# Mutating a nanobody against a Thermus DUF6848 protein

The starting design is a 125-residue nanobody that sets all three CDR loops against a mostly helical face of its target, a DUF6848 domain-containing protein from Thermus.

Target sequence: MEREKPFYTFTHGETTFAFRRPDITQVDRFTSRMARVPLSAALDFTRELALDQEAWARATAEKPGLALTAANGILEALGFQAG

Starting design: QVQLQESGGGLVQAGGSLRLSCTTSGFTRGFNFISWFRQAPGEEREFVGEIFVMVGYTRYADSVKGRFTISRDNAKNTFYLQMNSLKTEDTAVYYCARLSYYYDDDGVTATIDPWGQGTQVTVSS

Computed backbone of the complex, before any changes:
Amino acid sequence: MEREKPFYTFTHGETTFAFRRPDITQVDRFTSRMARVPLSAALDFTRELALDQEAWARATAEKPGLALTAANGILEALGFQAG
Amino acid sequence: QVQLQESGGGLVQAGGSLRLSCTTSGFTRGFNFISWFRQAPGEEREFVGEIFVMVGYTRYADSVKGRFTISRDNAKNTFYLQMNSLKTEDTAVYYCARLSYYYDDDGVTATIDPWGQGTQVTVSS
């Protein structure tokens, strides 16, 4: 059984969440919305990228701020630095 | 406690160039943006452009696209608005603003610096 190789992972509690590498269009869409609708921007961005979309949707329904944690981590994995 | 300082305004002839500066004391951890706005007398404040500090991506209002550029000084807390091919309709007070988002598992909180006094740009024909 082979799984898609993740670009970014993080563990919250006992669960590890994995994400694909975004393309420039996905980053641009996230960037264009982040200043005005940060939570929705992060949810949409990370839900597009999650390898296990059902598990991520459930996690972010309970703890929506995880979407921002994941978005930051994905951008840091691309080589950006927060501030 | 002023967190942002705009400077570099002045009088310039149409077709000319001017560079504005926005100096900040630093950035909070989280997502940070530096945005430029302008306001002419009797008009609402108008978005000019922004930079997502983490990513370096910039966006501009259609009215200035191709003429204005936002950049950041290396290793410094200064951002520039380079204004080229200036027109009389660019006459306004220009402001910069910093928007910061903090987050935890439960959500996100926005922090916005107070508006400064701005810097006047006057473009003569």

Numbering is sequential along each chain and follows no antibody scheme. Every structure and outcome here comes from computation, and none from measurement.

In CDR1, Phe31 lies among target Phe30, Met34, Leu68, Ala71 and Asn72, while Phe33 covers target Met34 and Ala35. CDR2 places Phe52 beside target Met34, and Met54 and Val55 against target Leu75 and Phe80. CDR3 runs past target Ala35 and Leu68 to a polar edge, where binder Asp105 and Asp106 meet target Lys63. This is the first working design, and each trial is made from, and compared with, the working design of the moment.

## Trial 1: Glu50Ile/Tyr103Thr/Asp105Val

Glu50Ile/Tyr103Thr/Asp105Val comes out behind in the prediction and is dropped. Binder Ile50 rests against target Ala35, and Thr103 keeps the tyrosine's partners, target Leu68 and Thr69. Val105, however, gives up the aspartate's hydrogen bonds to target His12 and the backbone of Gly65 and Leu66. That loss plausibly outweighs a new salt bridge between binder Arg29 and target Glu76, though no mutation is tested alone.

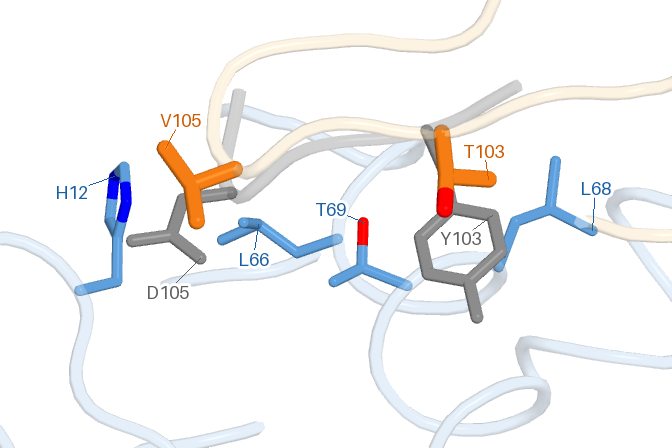
Asp105Val and Tyr103Thr near target His12, Leu66, Leu68 and Thr69, with the old binder laid onto the new pose, old side chains gray, new ones orange and target residues blue. Here and below, any dashes link polar atoms that lie close in one sampled model; the discussion ignores those that don't recur across predictions.

## Trial 2: Phe33Tyr/Phe52Leu

Phe33Tyr/Phe52Leu gives a large predicted loss, and the working design stands. Both binder phenylalanines touch target Met34 beforehand; afterward, the binder cannot be placed reliably. Adding a hydroxyl to one ring and removing the other ring may spoil a close nonpolar fit, but there are no new contacts to confirm this.

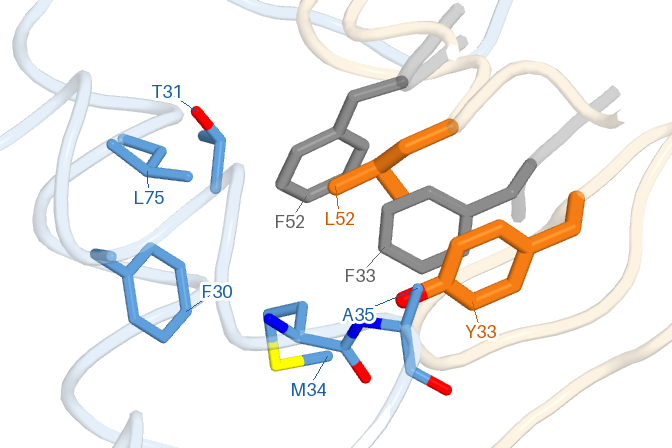
Phe33Tyr and Phe52Leu with target Phe30, Thr31, Met34, Ala35 and Leu75.

## Trial 3: Phe31Thr/Asp106Asn

With Phe31Thr/Asp106Asn, predicted affinity falls sharply, and the pair is discarded. Threonine is too small to span target Met34 and Leu68 as binder Phe31 does, and neutral Asn106 cannot form the salt bridge to target Lys63. Either could matter, and the variant's pose is too uncertain to tell them apart.

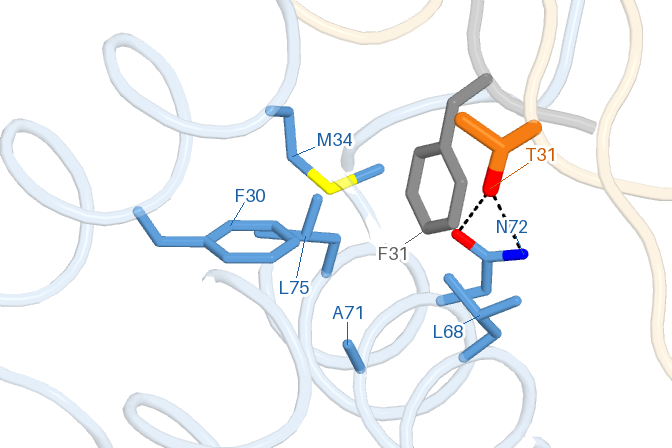
Phe31Thr among target Phe30, Met34, Leu68, Ala71, Asn72 and Leu75.

## Trial 4: Val55Tyr/Arg59Gln

Val55Tyr/Arg59Gln is computed to be strongly unfavorable and is not kept. Binder Val55 sits against target Leu75 and Phe80, whereas binder Arg59 has no consistent partner. The variant settles into no dependable arrangement. Crowding by the much larger tyrosine is a reasonable guess, although an indirect role for the arginine remains possible.

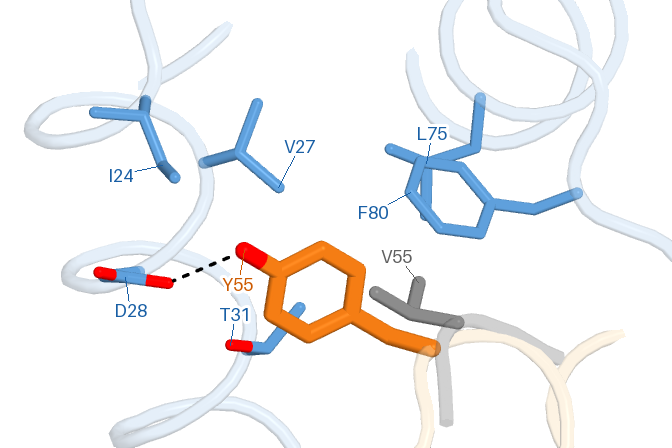
Val55Tyr with target Ile24, Val27, Asp28, Thr31, Leu75 and Phe80.

## Trial 5: Phe33Leu/Asp105Gly

The modelled interface deteriorates greatly with Phe33Leu/Asp105Gly, so neither mutation stays. Binder Leu33 still reaches target Ala35 but no longer Met34. Gly105 loses the aspartate's whole network with target His12, Lys63, Gly65 and Leu66, and binder Tyr103 trades target Thr69 for Gly65 and Leu66. Weakening the nonpolar center and the polar edge together probably accounts for the size of the loss.

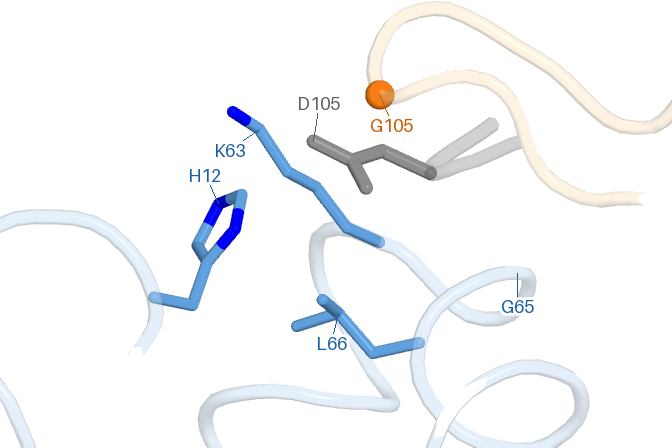
Asp105Gly beside target His12, Lys63, Gly65 and Leu66.

## Trial 6: Arg59Ser/Val108Met

Arg59Ser/Val108Met comes out far behind in the prediction and is set aside. Binder position 59 has no stable target contact before or after, and Met108 meets target Leu68 as valine does. Elsewhere, CDR2 loses touch with target Phe30, Leu75 and Ala82. This could reflect a shift in seating, but contacts at the mutated sites do not explain the result.

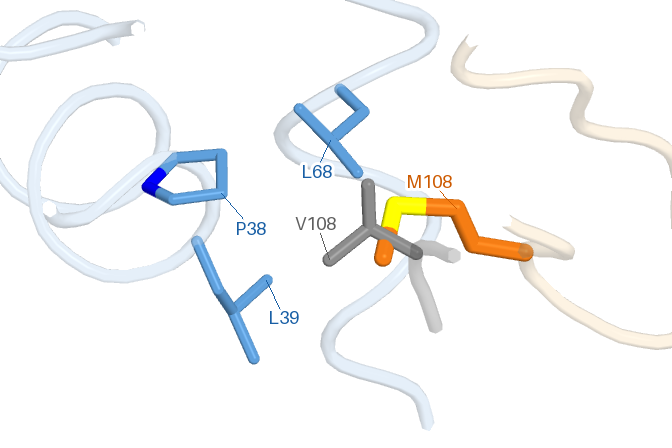
Val108Met next to target Pro38, Leu39 and Leu68.

## Trial 7: Phe52Pro/Tyr103Phe

For Phe52Pro/Tyr103Phe the predicted loss is large, leaving the working design unchanged. No trustworthy pose emerges. Binder position 103, previously against target Leu68 and Thr69, sheds only a hydroxyl. Proline at 52 removes the ring covering target Phe30, Thr31 and Met34 and constrains the backbone, making it the likelier, though unproven, cause.

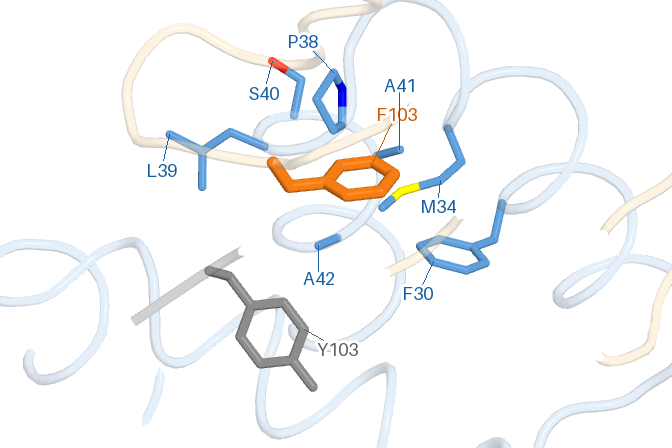
Tyr103Phe, with the variant laid onto the earlier design's pose, near target Phe30, Met34, Pro38 and Leu39.

## Trial 8: Tyr57Arg/Asp105Glu/Asp106Tyr

With Tyr57Arg/Asp105Glu/Asp106Tyr, predicted affinity rises, and this becomes the working design. Binder Arg57 keeps the contact with target Thr31, adds Ser32 and forms a salt bridge with Asp28. Binder Tyr106 only grazes the target, but the longer Glu105 takes over the salt bridge to target Lys63 and retains a backbone hydrogen bond to Gly65. Binder Arg29 also pairs with target Glu76.

The added charge pairing appears to outweigh the hydrogen bond lost at target His12 and the CDR2 contacts lost at target Phe30 and Leu75. Credit belongs to the mutations as a set.

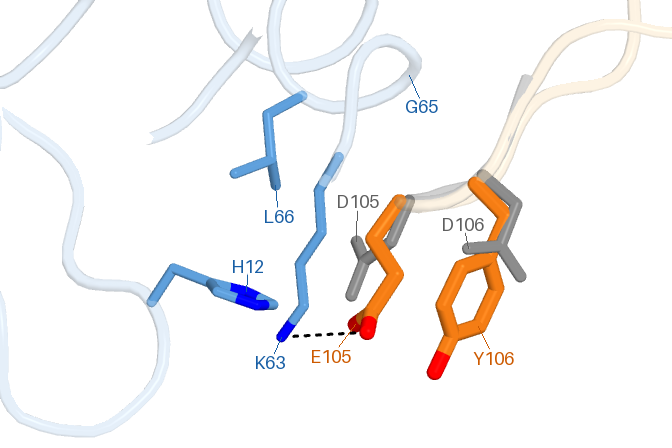
Asp105Glu and Asp106Tyr beside target His12, Lys63, Gly65 and Leu66.

## Trial 9: Thr111Arg/Ile112Phe

Thr111Arg/Ile112Phe leaves predicted affinity essentially level and is not adopted. Neither binder position engages the target consistently, with the old side chains or the new. Binder Tyr101 adjusts its contacts around target Met34 and Ala35, and binder Arg59 approaches the like-charged target Arg36. The mutated sites probably tolerate bulk because they lie outside the interface.

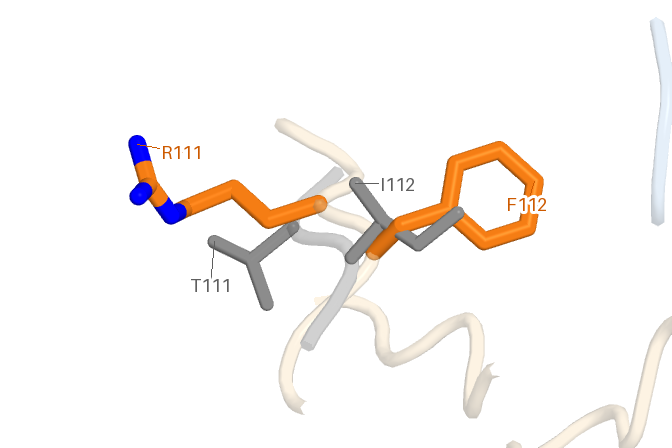
Thr111Arg and Ile112Phe, with no target residue near enough to draw.

## Trial 10: Tyr102Asp/Val108Leu

Tyr102Asp/Val108Leu is computed to be favorable, and both mutations carry forward. Binder position 102 has no lasting target contact either way. Leu108 extends beyond valine's partner, target Leu68, to Pro38 and Leu39, while the bridge from binder Arg29 to target Glu76 disappears. Fuller coverage of this nonpolar patch is a plausible reason, though Asp102 may contribute indirectly. Shape may count as well as size, since Met108 in trial 6 reaches only target Leu68.

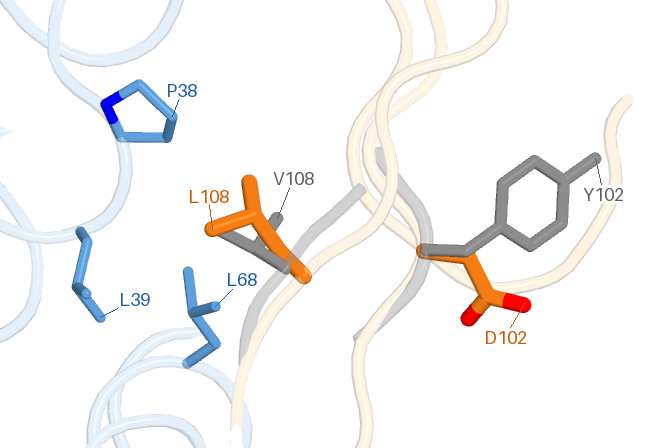
Val108Leu and Tyr102Asp with target Pro38, Leu39 and Leu68.

## Trial 11: Phe31Trp/Glu50Gly

Phe31Trp/Glu50Gly brings a steep predicted loss and is rejected. Binder Trp31 keeps the phenylalanine's partners and adds target Phe30, while Gly50 loses just a glancing touch on target Ala35. These contacts do not explain the outcome. The larger ring might fit with strain, or glycine might loosen the strand supporting CDR2.

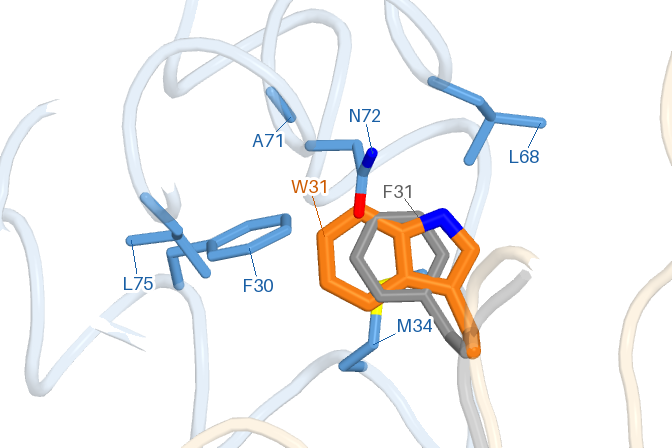
Phe31Trp among target Phe30, Met34, Leu68, Ala71, Asn72 and Leu75.

## Trial 12: Tyr101Lys/Glu105Asp/Tyr106Glu

Under Tyr101Lys/Glu105Asp/Tyr106Glu, the modelled interface deteriorates markedly, and the working design holds. Binder Lys101 hydrogen-bonds to the backbone of target Met34 and Ala35, but brings a charge to a largely nonpolar patch. The shorter Asp105 loses the salt bridge to target Lys63. Binder Glu106 does not restore it, only skimming the lysine that Tyr106 leans on in the working design. Both the lost pairing and the cost of stripping water from Lys101 may contribute.

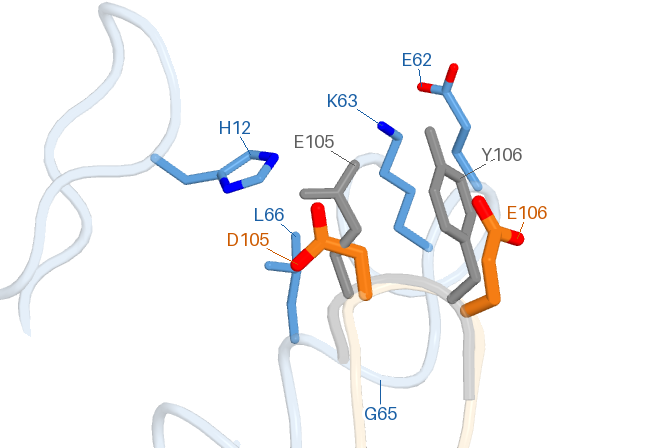
Glu105Asp and Tyr106Glu near target His12, Glu62, Lys63, Gly65 and Leu66.

## Trial 13: Phe27Ile/Asn32Ser

Predicted affinity falls with Phe27Ile/Asn32Ser, and the pair is left out. Binder Phe27 lies against Gly83, the target's last residue, and binder Asn32 brushes it. Neither replacement holds a contact. This suggests that the rim of the interface contributes, although a change in the shape of CDR1 could also be responsible.

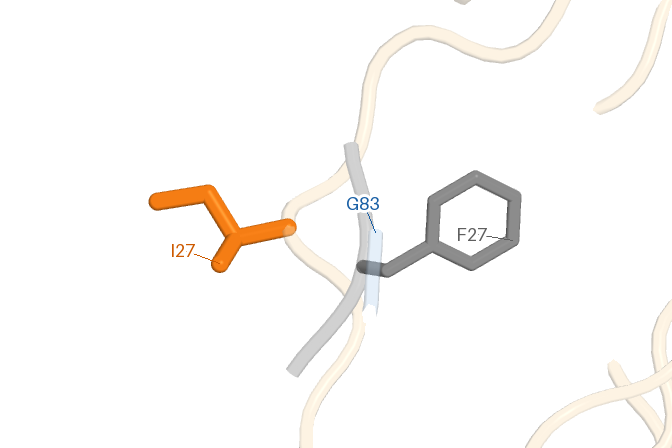
Phe27Ile beside target Gly83.

## Trial 14: Asp104Arg/Gly107Ser

Asp104Arg/Gly107Ser is computed to be highly unfavorable and goes no further. The original binder residues make only faint contact around target Gly65, and their replacements make none that persists. Between them, binder Glu105 loses its salt bridge to target Lys63. Reversing a charge and replacing a flexible glycine may disturb the turn that presents Glu105.

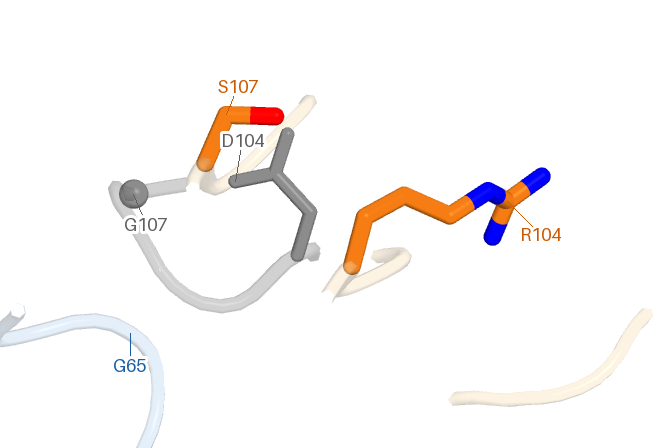
Asp104Arg and Gly107Ser near target Gly65.

## Trial 15: Phe31Gln/Phe52Val

In the prediction, Phe31Gln/Phe52Val comes out far behind, and it is abandoned. Binder rings that flank target Met34 give way to a polar amide and a short branched side chain, and the binder's position becomes uncertain. Loss of nonpolar cover is the likely reason, in line with trials 2, 3 and 7, which each remove one of these rings.

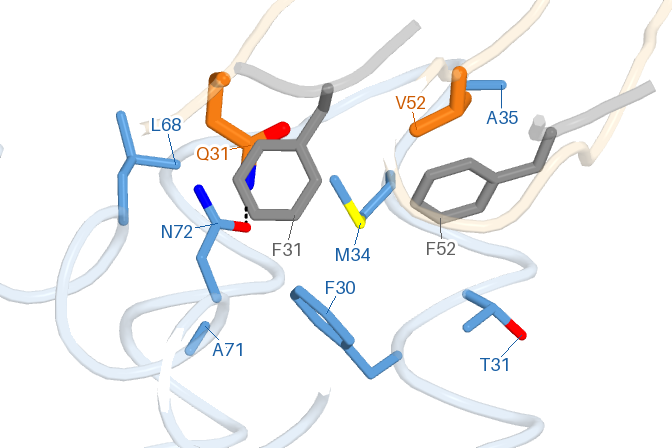
Phe31Gln and Phe52Val with target Phe30, Thr31, Met34, Ala35, Leu68, Ala71 and Asn72.

## Trial 16: Tyr101Ile/Asp104Asn

The modelled interface improves with Tyr101Ile/Asp104Asn, and both join the working design. Binder Ile101 gives up the hydrogen bond to the backbone of target Ala35 and fits against Met34 and Pro38, while binder Leu99 regains contact with target Ala35. Asn104 touches target Gly65 and Leu66 as lightly as aspartate does. Nonpolar fit may matter more than hydrogen bonding at 101, which would agree with trial 12, but removing the charge at 104 could also help.

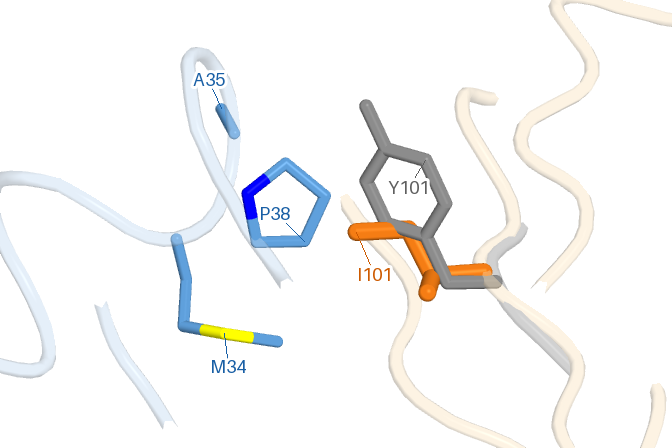
Tyr101Ile with target Met34, Ala35 and Pro38.

## Trial 17: Phe52Tyr/Arg57Gln

Phe52Tyr/Arg57Gln yields a predicted loss and is not retained. Binder Tyr52 still covers target Thr31 and Met34. Gln57 hydrogen-bonds to target Thr31 and the Ser32 backbone but lacks the salt bridge to Asp28, and binder Phe31 slips away from target Ala71. The neutral hydrogen bonds may be a poor substitute for the charge pair, though the hydroxyl at 52 may carry its own cost.

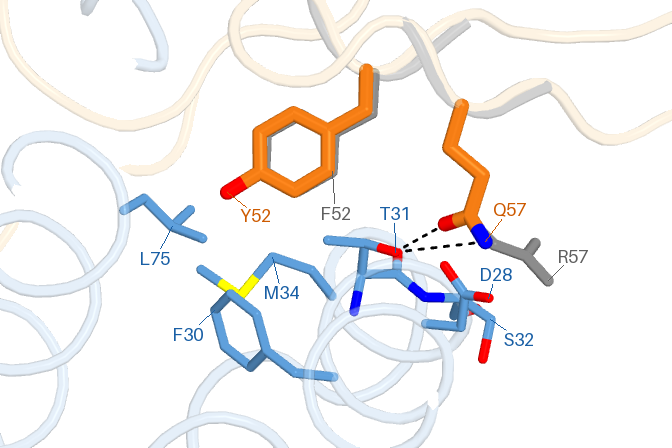
Arg57Gln and Phe52Tyr with target Asp28, Phe30, Thr31, Ser32, Met34 and Leu75.

## The final design

The best design is the one from trial 16. It carries Tyr57Arg/Tyr101Ile/Tyr102Asp/Asp104Asn/Asp105Glu/Asp106Tyr/Val108Leu and comes out far ahead of the start in the prediction, with a confidently modelled interface.

Final sequence: QVQLQESGGGLVQAGGSLRLSCTTSGFTRGFNFISWFRQAPGEEREFVGEIFVMVGRTRYADSVKGRFTISRDNAKNTFYLQMNSLKTEDTAVYYCARLSIDYNEYGLTATIDPWGQGTQVTVSS

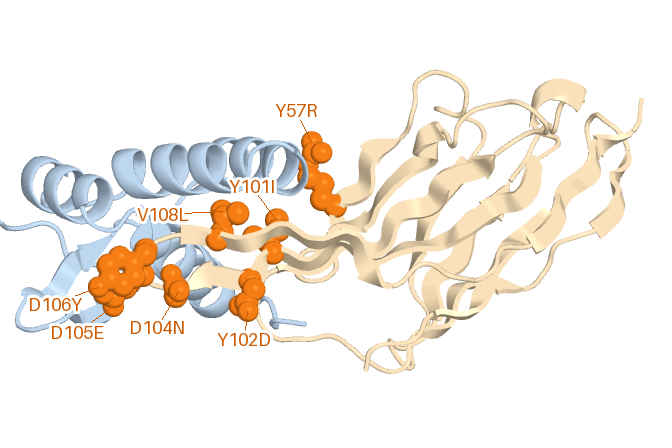
The whole final complex, with the target pale blue, the binder pale orange and side chains that differ from the start as orange spheres.

## What this target wants from a binder

The predictions favor an aromatic center around target Met34, supplied by binder Phe31, Phe33 and Phe52. Around it, they favor aliphatic side chains: Ile101 against target Met34 and Pro38, Leu108 against target Pro38, Leu39 and Leu68, and Met54 and a compact Val55 near target Phe80. Binder Tyr103 covers target Leu68 and Thr69, and binder Phe27 reaches target Gly83.

At the edges, the predictions favor long side chains of complementary charge, with binder Arg57 facing target Asp28 and binder Glu105 facing target Lys63, its backbone bonded to target Gly65.

They disfavor replacing the central phenylalanines, even with other aromatics, as well as a bulky ring at binder 55, lysine at 101, methionine at 108, valine or glycine at 105, and Asp104Arg/Gly107Ser in the turn around it. The changes tried at binder 111 and 112 offer no predicted benefit. Because every trial combines mutations, each single-position preference remains an inference.